The target is a putative Xre family DNA-binding protein from Rhodococcus, and the sequence used may be one domain of it.

Target sequence: METAPTARDLAVELGKRIRIERVERGMAQLELVKRTGLADSTIRRIEKGTRDASASQLHTIAGVFGMPLSQLIARAEDSIERQRESQDQ

Starting nanobody, the first parent sequence: EVQLAESGGGLVEPGGSLRLSCAASGRTFGIKVMGWGRQAPGKQRELVATITRLGGTIYVDSVKGRFTISRDNAKNTVYLQMNSLKPEDTAVYYCNAVFKDRSGYSYESWGQGTQVTVSS

Structure prediction before any mutation:
């Protein structure tokens, strides 16, 4: 089946985006754990993109960054689009 | 500007199914993300399911395996197939979109809502 694994791409890009947003705010991963109340292993796996985060988990993380979840997702989608454009050139 | 129109809500017995639709109109060119949120009485609105332009999906845990979001990019329409409905799924369901305007600024838009009631 040639259905692109777009859900996996999104999970990886969301993890990367979360790390970027956290680092830009000077926040250690443990601080994100404390602020979200999610398990340390959950945050670690979400940032690695090896766990599909639920909308509730992502909403909580986005709230720490002061943005709605839909905005965080849109930023991750922008990253996927930029990567695909670079590969075409 | 983007306008969102929901349809497909109604009354259904526990275990039943409904399919919600949301059509986007207006300046749909910049739509990045579409999805569904819901708000039960006395609760905050929660994002239930979202789908990106490239087909990536995210669900709240309580609906995984029961709800499926899909998207017809040609029609700028998003669907939510809701199976195995439970009384706790009762809520007003709102369509959601994130789009960029001409200046590159991101906006979030919500529809007017459609009532879903799961009851004996």
């Amino acid at each position: 089946m040639e259905t692109a694994p777009t859900a996996r791409d999104l999970a990886v890009e969301l993890g990367k985006r979360i790390r970027i947003e956290r680092v830009e705010r000077g926040m250690a991963q443990l601080e994100l754990v404390k602020r979200t109340g999610l398990a340390d292993s959950t945050i670690r796996r979400i940032e690695k993109g090896t766990r599909d985060a639920s909308a509730s988990q992502l909403h909580t993380i986005a709230g720490v960054f002061g943005m709605p979840l839909s905005q965080l997702i849109a930023r991750a989608e922008d990253s996927i689009e930029r990567q695909r454009e670079s590969q075409d050139q | 500007e983007v306008q969102l129109a929901e349809s497909g809500g109604g009354l259904v017995e526990p275990g039943g199914s409904l399919r919600l639709s949301c059509a986007a109109s207006g300046r749909t060119f910049g739509i990045k993300v579409m999805g569904w949120g819901r708000q039960a009485p006395g609760k905050q609105r929660e994002l239930v399911a979202t789908i990106t332009r490239l087909g990536g999906t995210i669900y709240v845990d309580s609906v995984k395996g029961r709800f499926t979001i899909s998207r017809d990019n040609a029609k700028n329409t998003v669907y939510l197939q809701m199976n195995s409905l439970k009384p706790e799924d009762t809520a007003v369901y709102y369509c959601n979109a994130v789009f960029k305007d001409r200046s590159g600024y991101s906006y979030e838009s919500w529809g007017q809502g459609t009532q879903v009631t799961v009851s004996s």

The structures and the binding effects described here are all computed; none has been measured.

The first round makes one replacement, L54->N, in the binder's CDR2 (residues are counted straight along each chain). In the parent sequence, L54 lies against the target's E77, I80 and R84, while its backbone hydrogen-bonds to T6 and E77. The asparagine is neither a better nor a poorer predicted binder, so the parent sequence stays as it is. N54 keeps the backbone hydrogen bond to E77 but not the one to T6. Its side chain now hydrogen-bonds to E77 and R84, and its packing shrinks to E77 alone. The likely reading is an even trade, with new polar contacts making up for lost greasy ones.

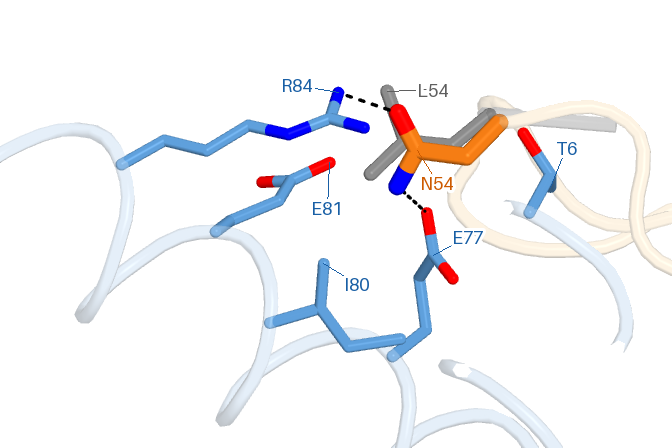
L54->N, with the old side chain in gray, the new one in orange and the target's T6, E77, I80, E81 and R84 in blue. These views use one predicted model apiece and draw its polar contacts as dashes; the text counts only contacts that most of the models share.

The second round turns to CDR3 with N96->Y. In the parent sequence, N96 sits at the edge of the interface and makes only slight contact with the target's S70. Is a large aromatic ring useful there? The predicted binding is about level with that of the parent sequence, which is kept. Y96 does rest on S70 more fully, but V98, a binder neighbor in the same loop, loses its contact with the target's A74. The gain and the loss may simply cancel.

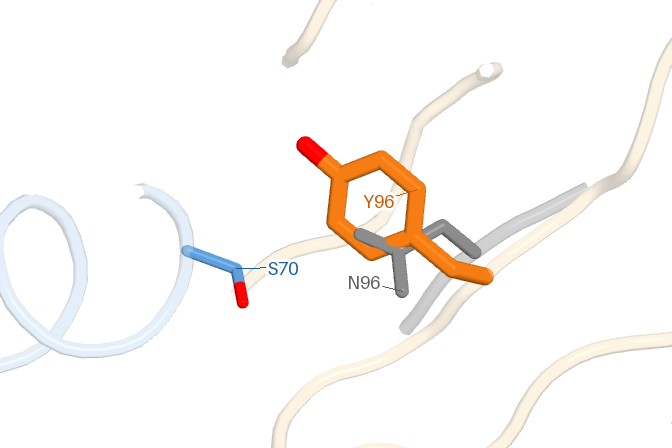
N96->Y beside the target's S70.

The third round makes two replacements together, K32->Q in CDR1 and V98->L in CDR3. K32 forms salt bridges with the target's D78 and E81, and V98 packs against S70 and A74. The double variant is a better predicted binder, and both changes are carried forward. Q32 gives up the salt bridges and lies against A74, while L98 keeps S70. Elsewhere, V33 gains S70, L47 gains H59 and T52 gains I73, although T52 loses L10 and L54 loses I80 and R84. One plausible reason the lost charge is tolerated is that the binder's K100 and R53 still pair with D78 and E81. The round cannot say which replacement helps.

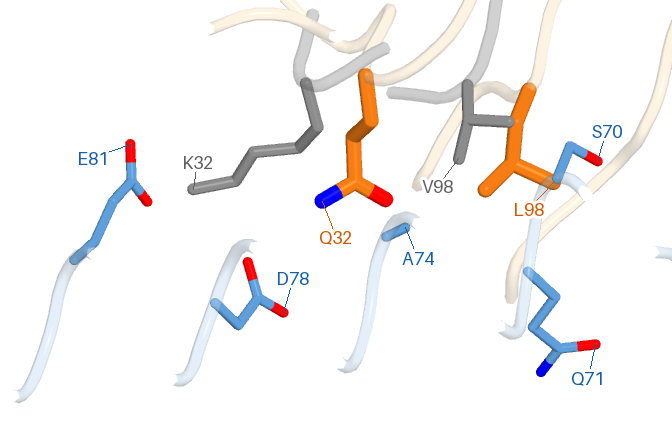
K32->Q and V98->L, with the target's S70, Q71, A74, D78 and E81.

The fourth round pairs T52->N in CDR2 with L98->Y in CDR3. T52 touches the target's I73 and E77 and hydrogen-bonds to E77; L98 packs on S70. This pair is a far poorer predicted binder, and the parent sequence is unchanged. The model finds no reliable placement for either new side chain, so there are no new contacts to read. Asparagine can also hydrogen-bond, so polarity alone does not explain the drop, and the two replacements cannot be separated.

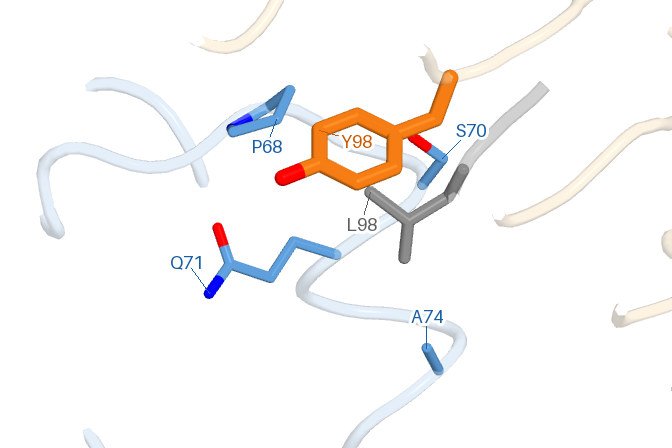
L98->Y, with the target's P68, S70, Q71 and A74.

The fifth round tests I58->Y alone. I58, in CDR2, is surrounded by the target's L10, A55, L58 and I73, a largely greasy set of neighbors. Tyrosine is also partly greasy, but it is much larger and carries a hydroxyl. It is a far poorer predicted binder and is set aside. The variant has no dependable predicted position on the target, so the cause is open; the extra bulk is a reasonable suspect.

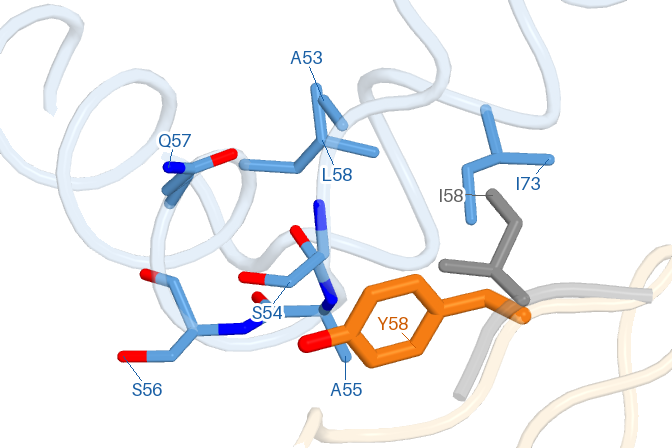
I58->Y, laid onto the earlier design's position, with the target's A53, S54, A55, S56, Q57, L58 and I73.

The sixth round stays in CDR2 with two conservative replacements, R53->K and I58->L. R53 forms a salt bridge with the target's E81, and I58 has the greasy contacts just described. Together they give a poorer predicted binder, and the parent sequence stands. K53 keeps the salt bridge to E81 and adds a backbone hydrogen bond to E77. L58 touches L58 and I73 of the target but no longer reaches L10 or A55. Since the charge pairing survives, the lost packing at position 58 is the likelier cause, though the round does not isolate it.

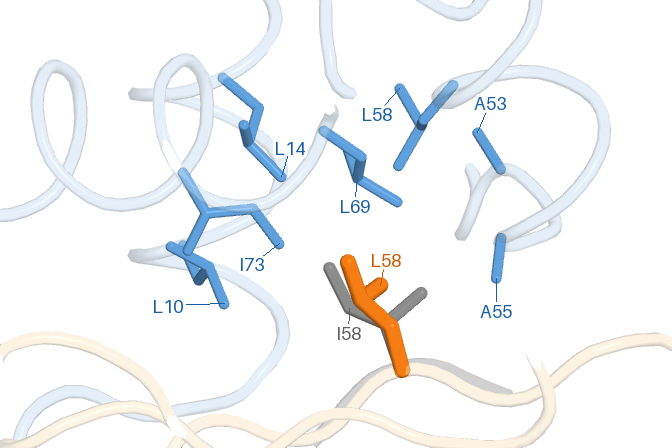
I58->L, with the target's L10, L14, A53, A55, L58, L69 and I73.

The seventh round makes a single replacement in CDR3, K100->N. K100 forms a salt bridge with the target's D78, and asparagine is polar but uncharged. It is a far poorer predicted binder, so K100 is retained. No trustworthy arrangement emerges for N100, but the simplest inference is that D78 needs a positive charge facing it. Q32, nearby in the parent sequence, has no charge to offer in its place.

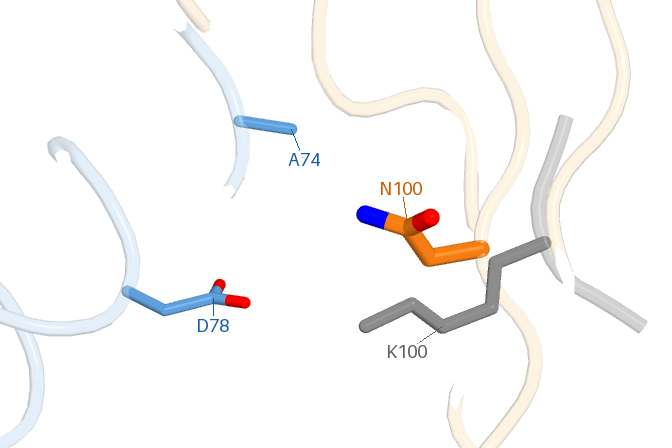
K100->N, with the target's A74 and D78.

The eighth round places two phenylalanines, Q32->F in CDR1 and T52->F in CDR2. Q32 lies against the target's A74, while T52 packs on I73 and E77 and hydrogen-bonds to E77. The result is a far poorer predicted binder, and neither change is kept. The model does not place the new rings with any confidence. Phenylalanine cannot make the side-chain hydrogen bond that T52 makes to E77, which may contribute, but Q32->F could be just as much to blame.

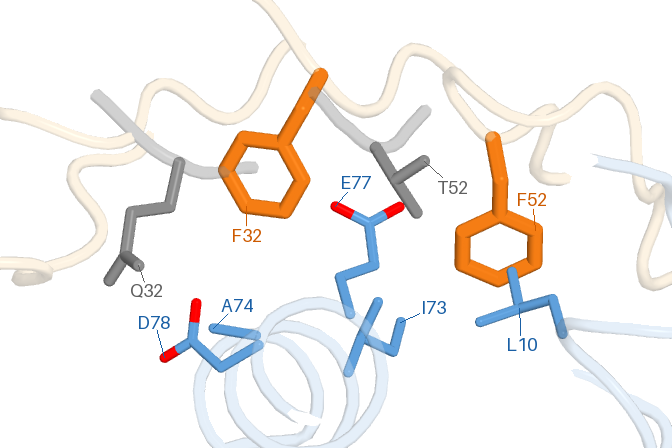
T52->F and Q32->F, with the target's L10, I73, A74, E77 and D78.

The ninth round combines T50->P in CDR2 with E108->Y in CDR3. T50 packs on the target's I73; E108 touches P68 and hydrogen-bonds to S70. The pair is a far poorer predicted binder, and the parent sequence remains. P50 still packs on I73, and Y108 still lies on S70, but without the hydrogen bond or the contact with P68. T52 also loses I73. These are modest changes for so large a drop, so the contacts explain it only in part.

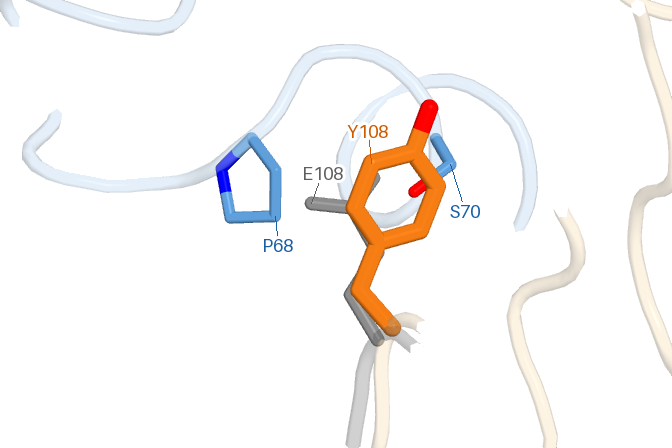
E108->Y, with the target's P68 and S70.

The tenth round pairs R53->N in CDR2 with L98->D in CDR3. R53 holds its salt bridge with the target's E81, and L98 packs on S70. One replacement removes a positive charge and the other introduces a negative one. The outcome is a far poorer predicted binder, and both are dropped. Neither new residue is placed convincingly. Losing the positive charge opposite E81 is a likely part of the problem, but the effect of D98 cannot be told apart from it.

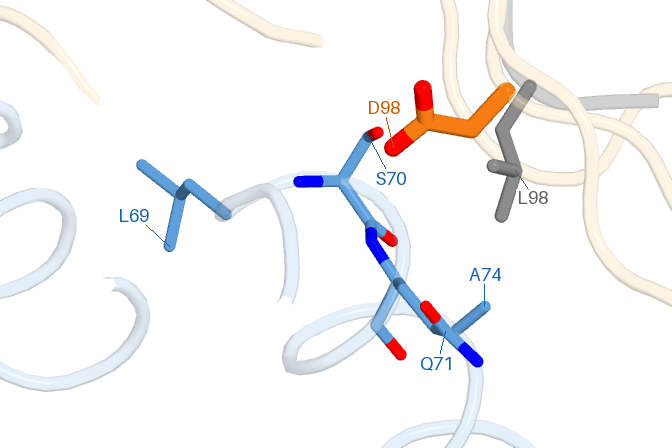
L98->D, laid onto the earlier design's position, with the target's L69, S70, Q71 and A74.

The eleventh round joins Y59->D in CDR2 to L98->F in CDR3. Y59 meets the target through a hydrogen bond between its backbone and that of A55, and L98 packs on S70. The pair is a poorer predicted binder, so the parent sequence is kept. D59 preserves the backbone pairing, and F98 reaches more of the target, touching S70, Q71 and A74. Meanwhile L47 loses H59 and T52 loses I73. Broader contact at position 98 is evidently not enough here, and the contacts do not show which replacement does the harm.

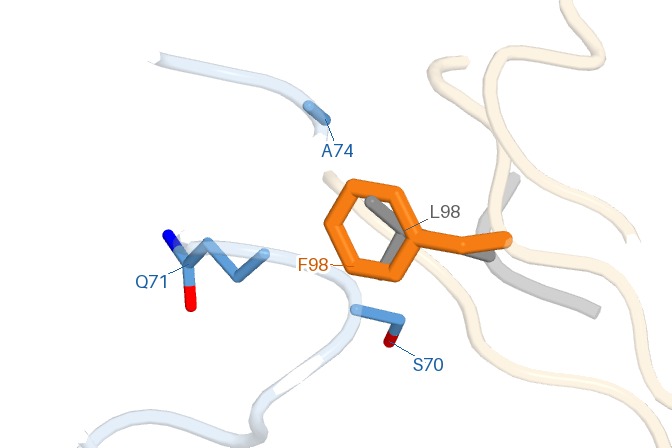
L98->F, with the target's S70, Q71 and A74.

The twelfth round changes S106->L alone. S106, in CDR3, only grazes the target's Q71, so a larger, greasy side chain might find more to hold. It is a poorer predicted binder and is not adopted. L106 does pack on Q71, but Q32 loses A74 and E108 loses P68. A likely reason is that a greasy side chain gains little against polar Q71, too little to repay the contacts lost elsewhere.

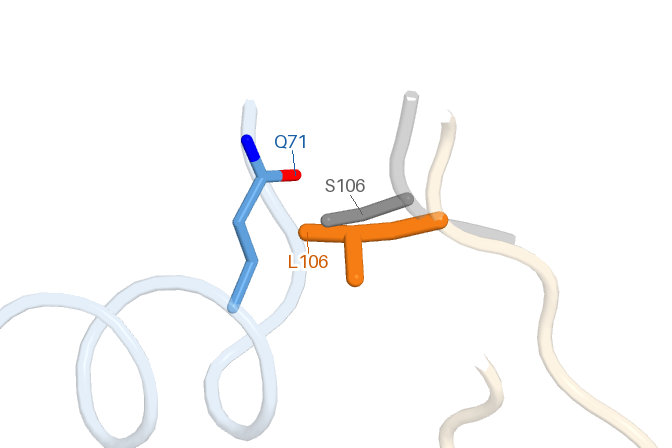
S106->L beside the target's Q71.

The thirteenth round makes two replacements in CDR2, T52->D and I58->V. T52 packs on the target's I73 and E77 and hydrogen-bonds to E77; I58 is packed among L10, A55, L58 and I73. The pair is a far poorer predicted binder, and the parent sequence is unaltered. The binder now settles elsewhere on the target, with V58 against G26 and A28 and D52 holding no lasting contact. Placing a negative charge beside E77 would be expected to cause repulsion, which may help drive the shift, but the smaller V58 could share in it.

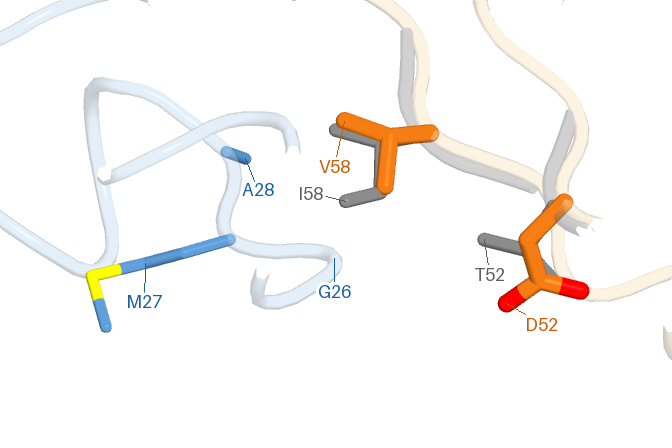
I58->V and T52->D, with the old binder laid onto the new position, beside the target's G26, M27 and A28.

The fourteenth round returns to position 58 with I58->T alone. The isoleucine's neighbors are again the target's L10, A55, L58 and I73, and threonine is smaller and more polar. It is a far poorer predicted binder, and I58 stays. The model offers no firm position for T58. The likely cause is that a hydroxyl is a poor substitute for greasy surface among such neighbors.

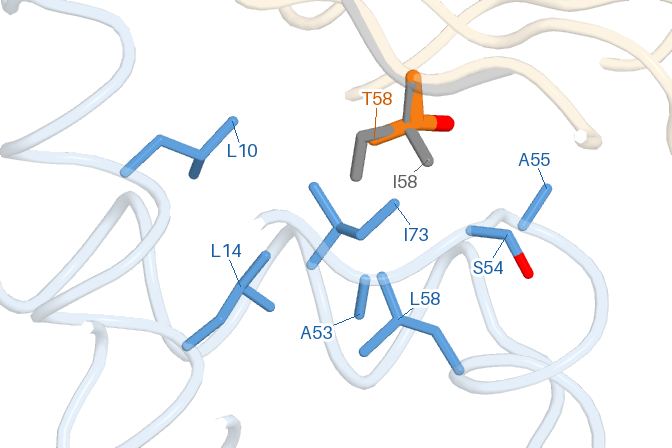
I58->T, laid onto the earlier design's position, with the target's L10, L14, A53, S54, A55, L58 and I73.

The fifteenth round makes one replacement in CDR2, T50->Y. T50 packs on the target's I73 and on nothing else. Tyrosine is far larger and aromatic. It is a better predicted binder, and Y50 joins Q32 and L98 in the parent sequence. Y50 packs on both L69 and I73. Q32 gains a hydrogen bond to D78, and L54 gains contacts with I80 and E81, while V33 loses S70 and T52 loses I73. The broad ring probably helps by covering more of the target's greasy surface.

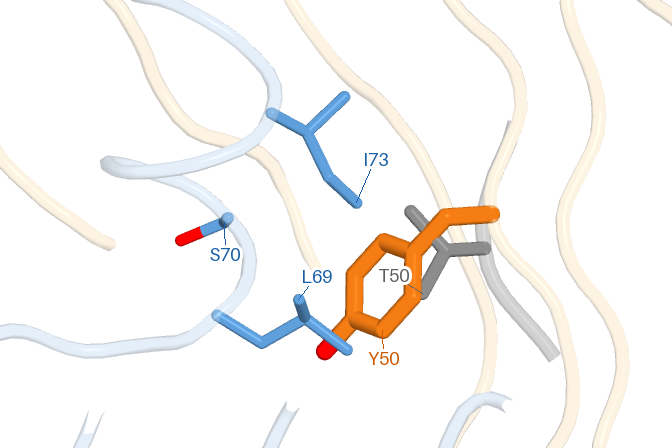
T50->Y, with the target's L69, S70 and I73.

The sixteenth round tests R53->Y in CDR2 with L98->S in CDR3. R53 forms its salt bridge with the target's E81, and L98 now packs on S70 and Q71. The double variant is a far poorer predicted binder, and the parent sequence is retained. Y53 makes a backbone hydrogen bond to E77 but has no charge to pair with E81. S98 keeps S70 and loses Q71, while L54 gains T6. The missing salt bridge is a likely contributor, as is the smaller side chain at 98, and the round leaves their shares unsettled.

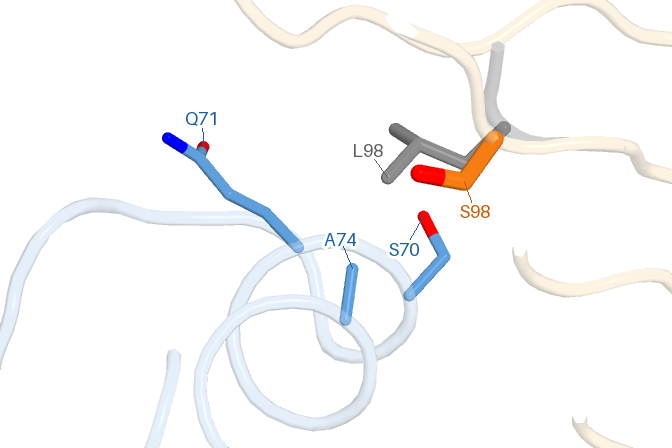
L98->S, with the target's S70, Q71 and A74.

The best design overall is therefore the parent sequence from the fifteenth round, which carries K32->Q, V98->L and T50->Y. It is a far better predicted binder than the starting nanobody, although its modelled interface earns only moderate confidence.

Final sequence: EVQLAESGGGLVEPGGSLRLSCAASGRTFGIQVMGWGRQAPGKQRELVAYITRLGGTIYVDSVKGRFTISRDNAKNTVYLQMNSLKPEDTAVYYCNALFKDRSGYSYESWGQGTQVTVSS

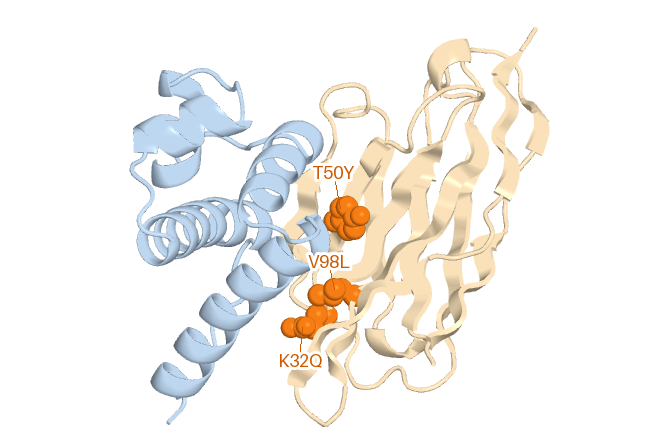
The whole final complex, with the target in pale blue, the binder in pale orange and the side chains that differ from the start as orange spheres.

Taken together, the predictions favor a binder that sets a greasy center among matched charges. Position 58 is the clearest case: isoleucine suits the target's L10, A55, L58 and I73, tyrosine and threonine each fail alone in the predictions, and leucine and valine fare no better in pairs. Position 50 favors a broad aromatic side chain over L69 and I73.

Around that center, the target's acidic residues call for positive charge. K100 opposite D78 is supported by a single replacement. R53 opposite E81 is supported less directly, since every change there came with another. Position 32 can do without its charge, at least alongside L98.

T52, which hydrogen-bonds to E77, is best left alone, as is E108, which hydrogen-bonds to S70, though both were changed only in pairs. Leucine is the favored choice at 98, with the same caution. Positions 54 and 96 tolerate the one change tried at each.

What the predictions advise against is altering the side chain at 58, removing the charge at 100, or adding greasy bulk at 106, where new contact comes at the cost of others.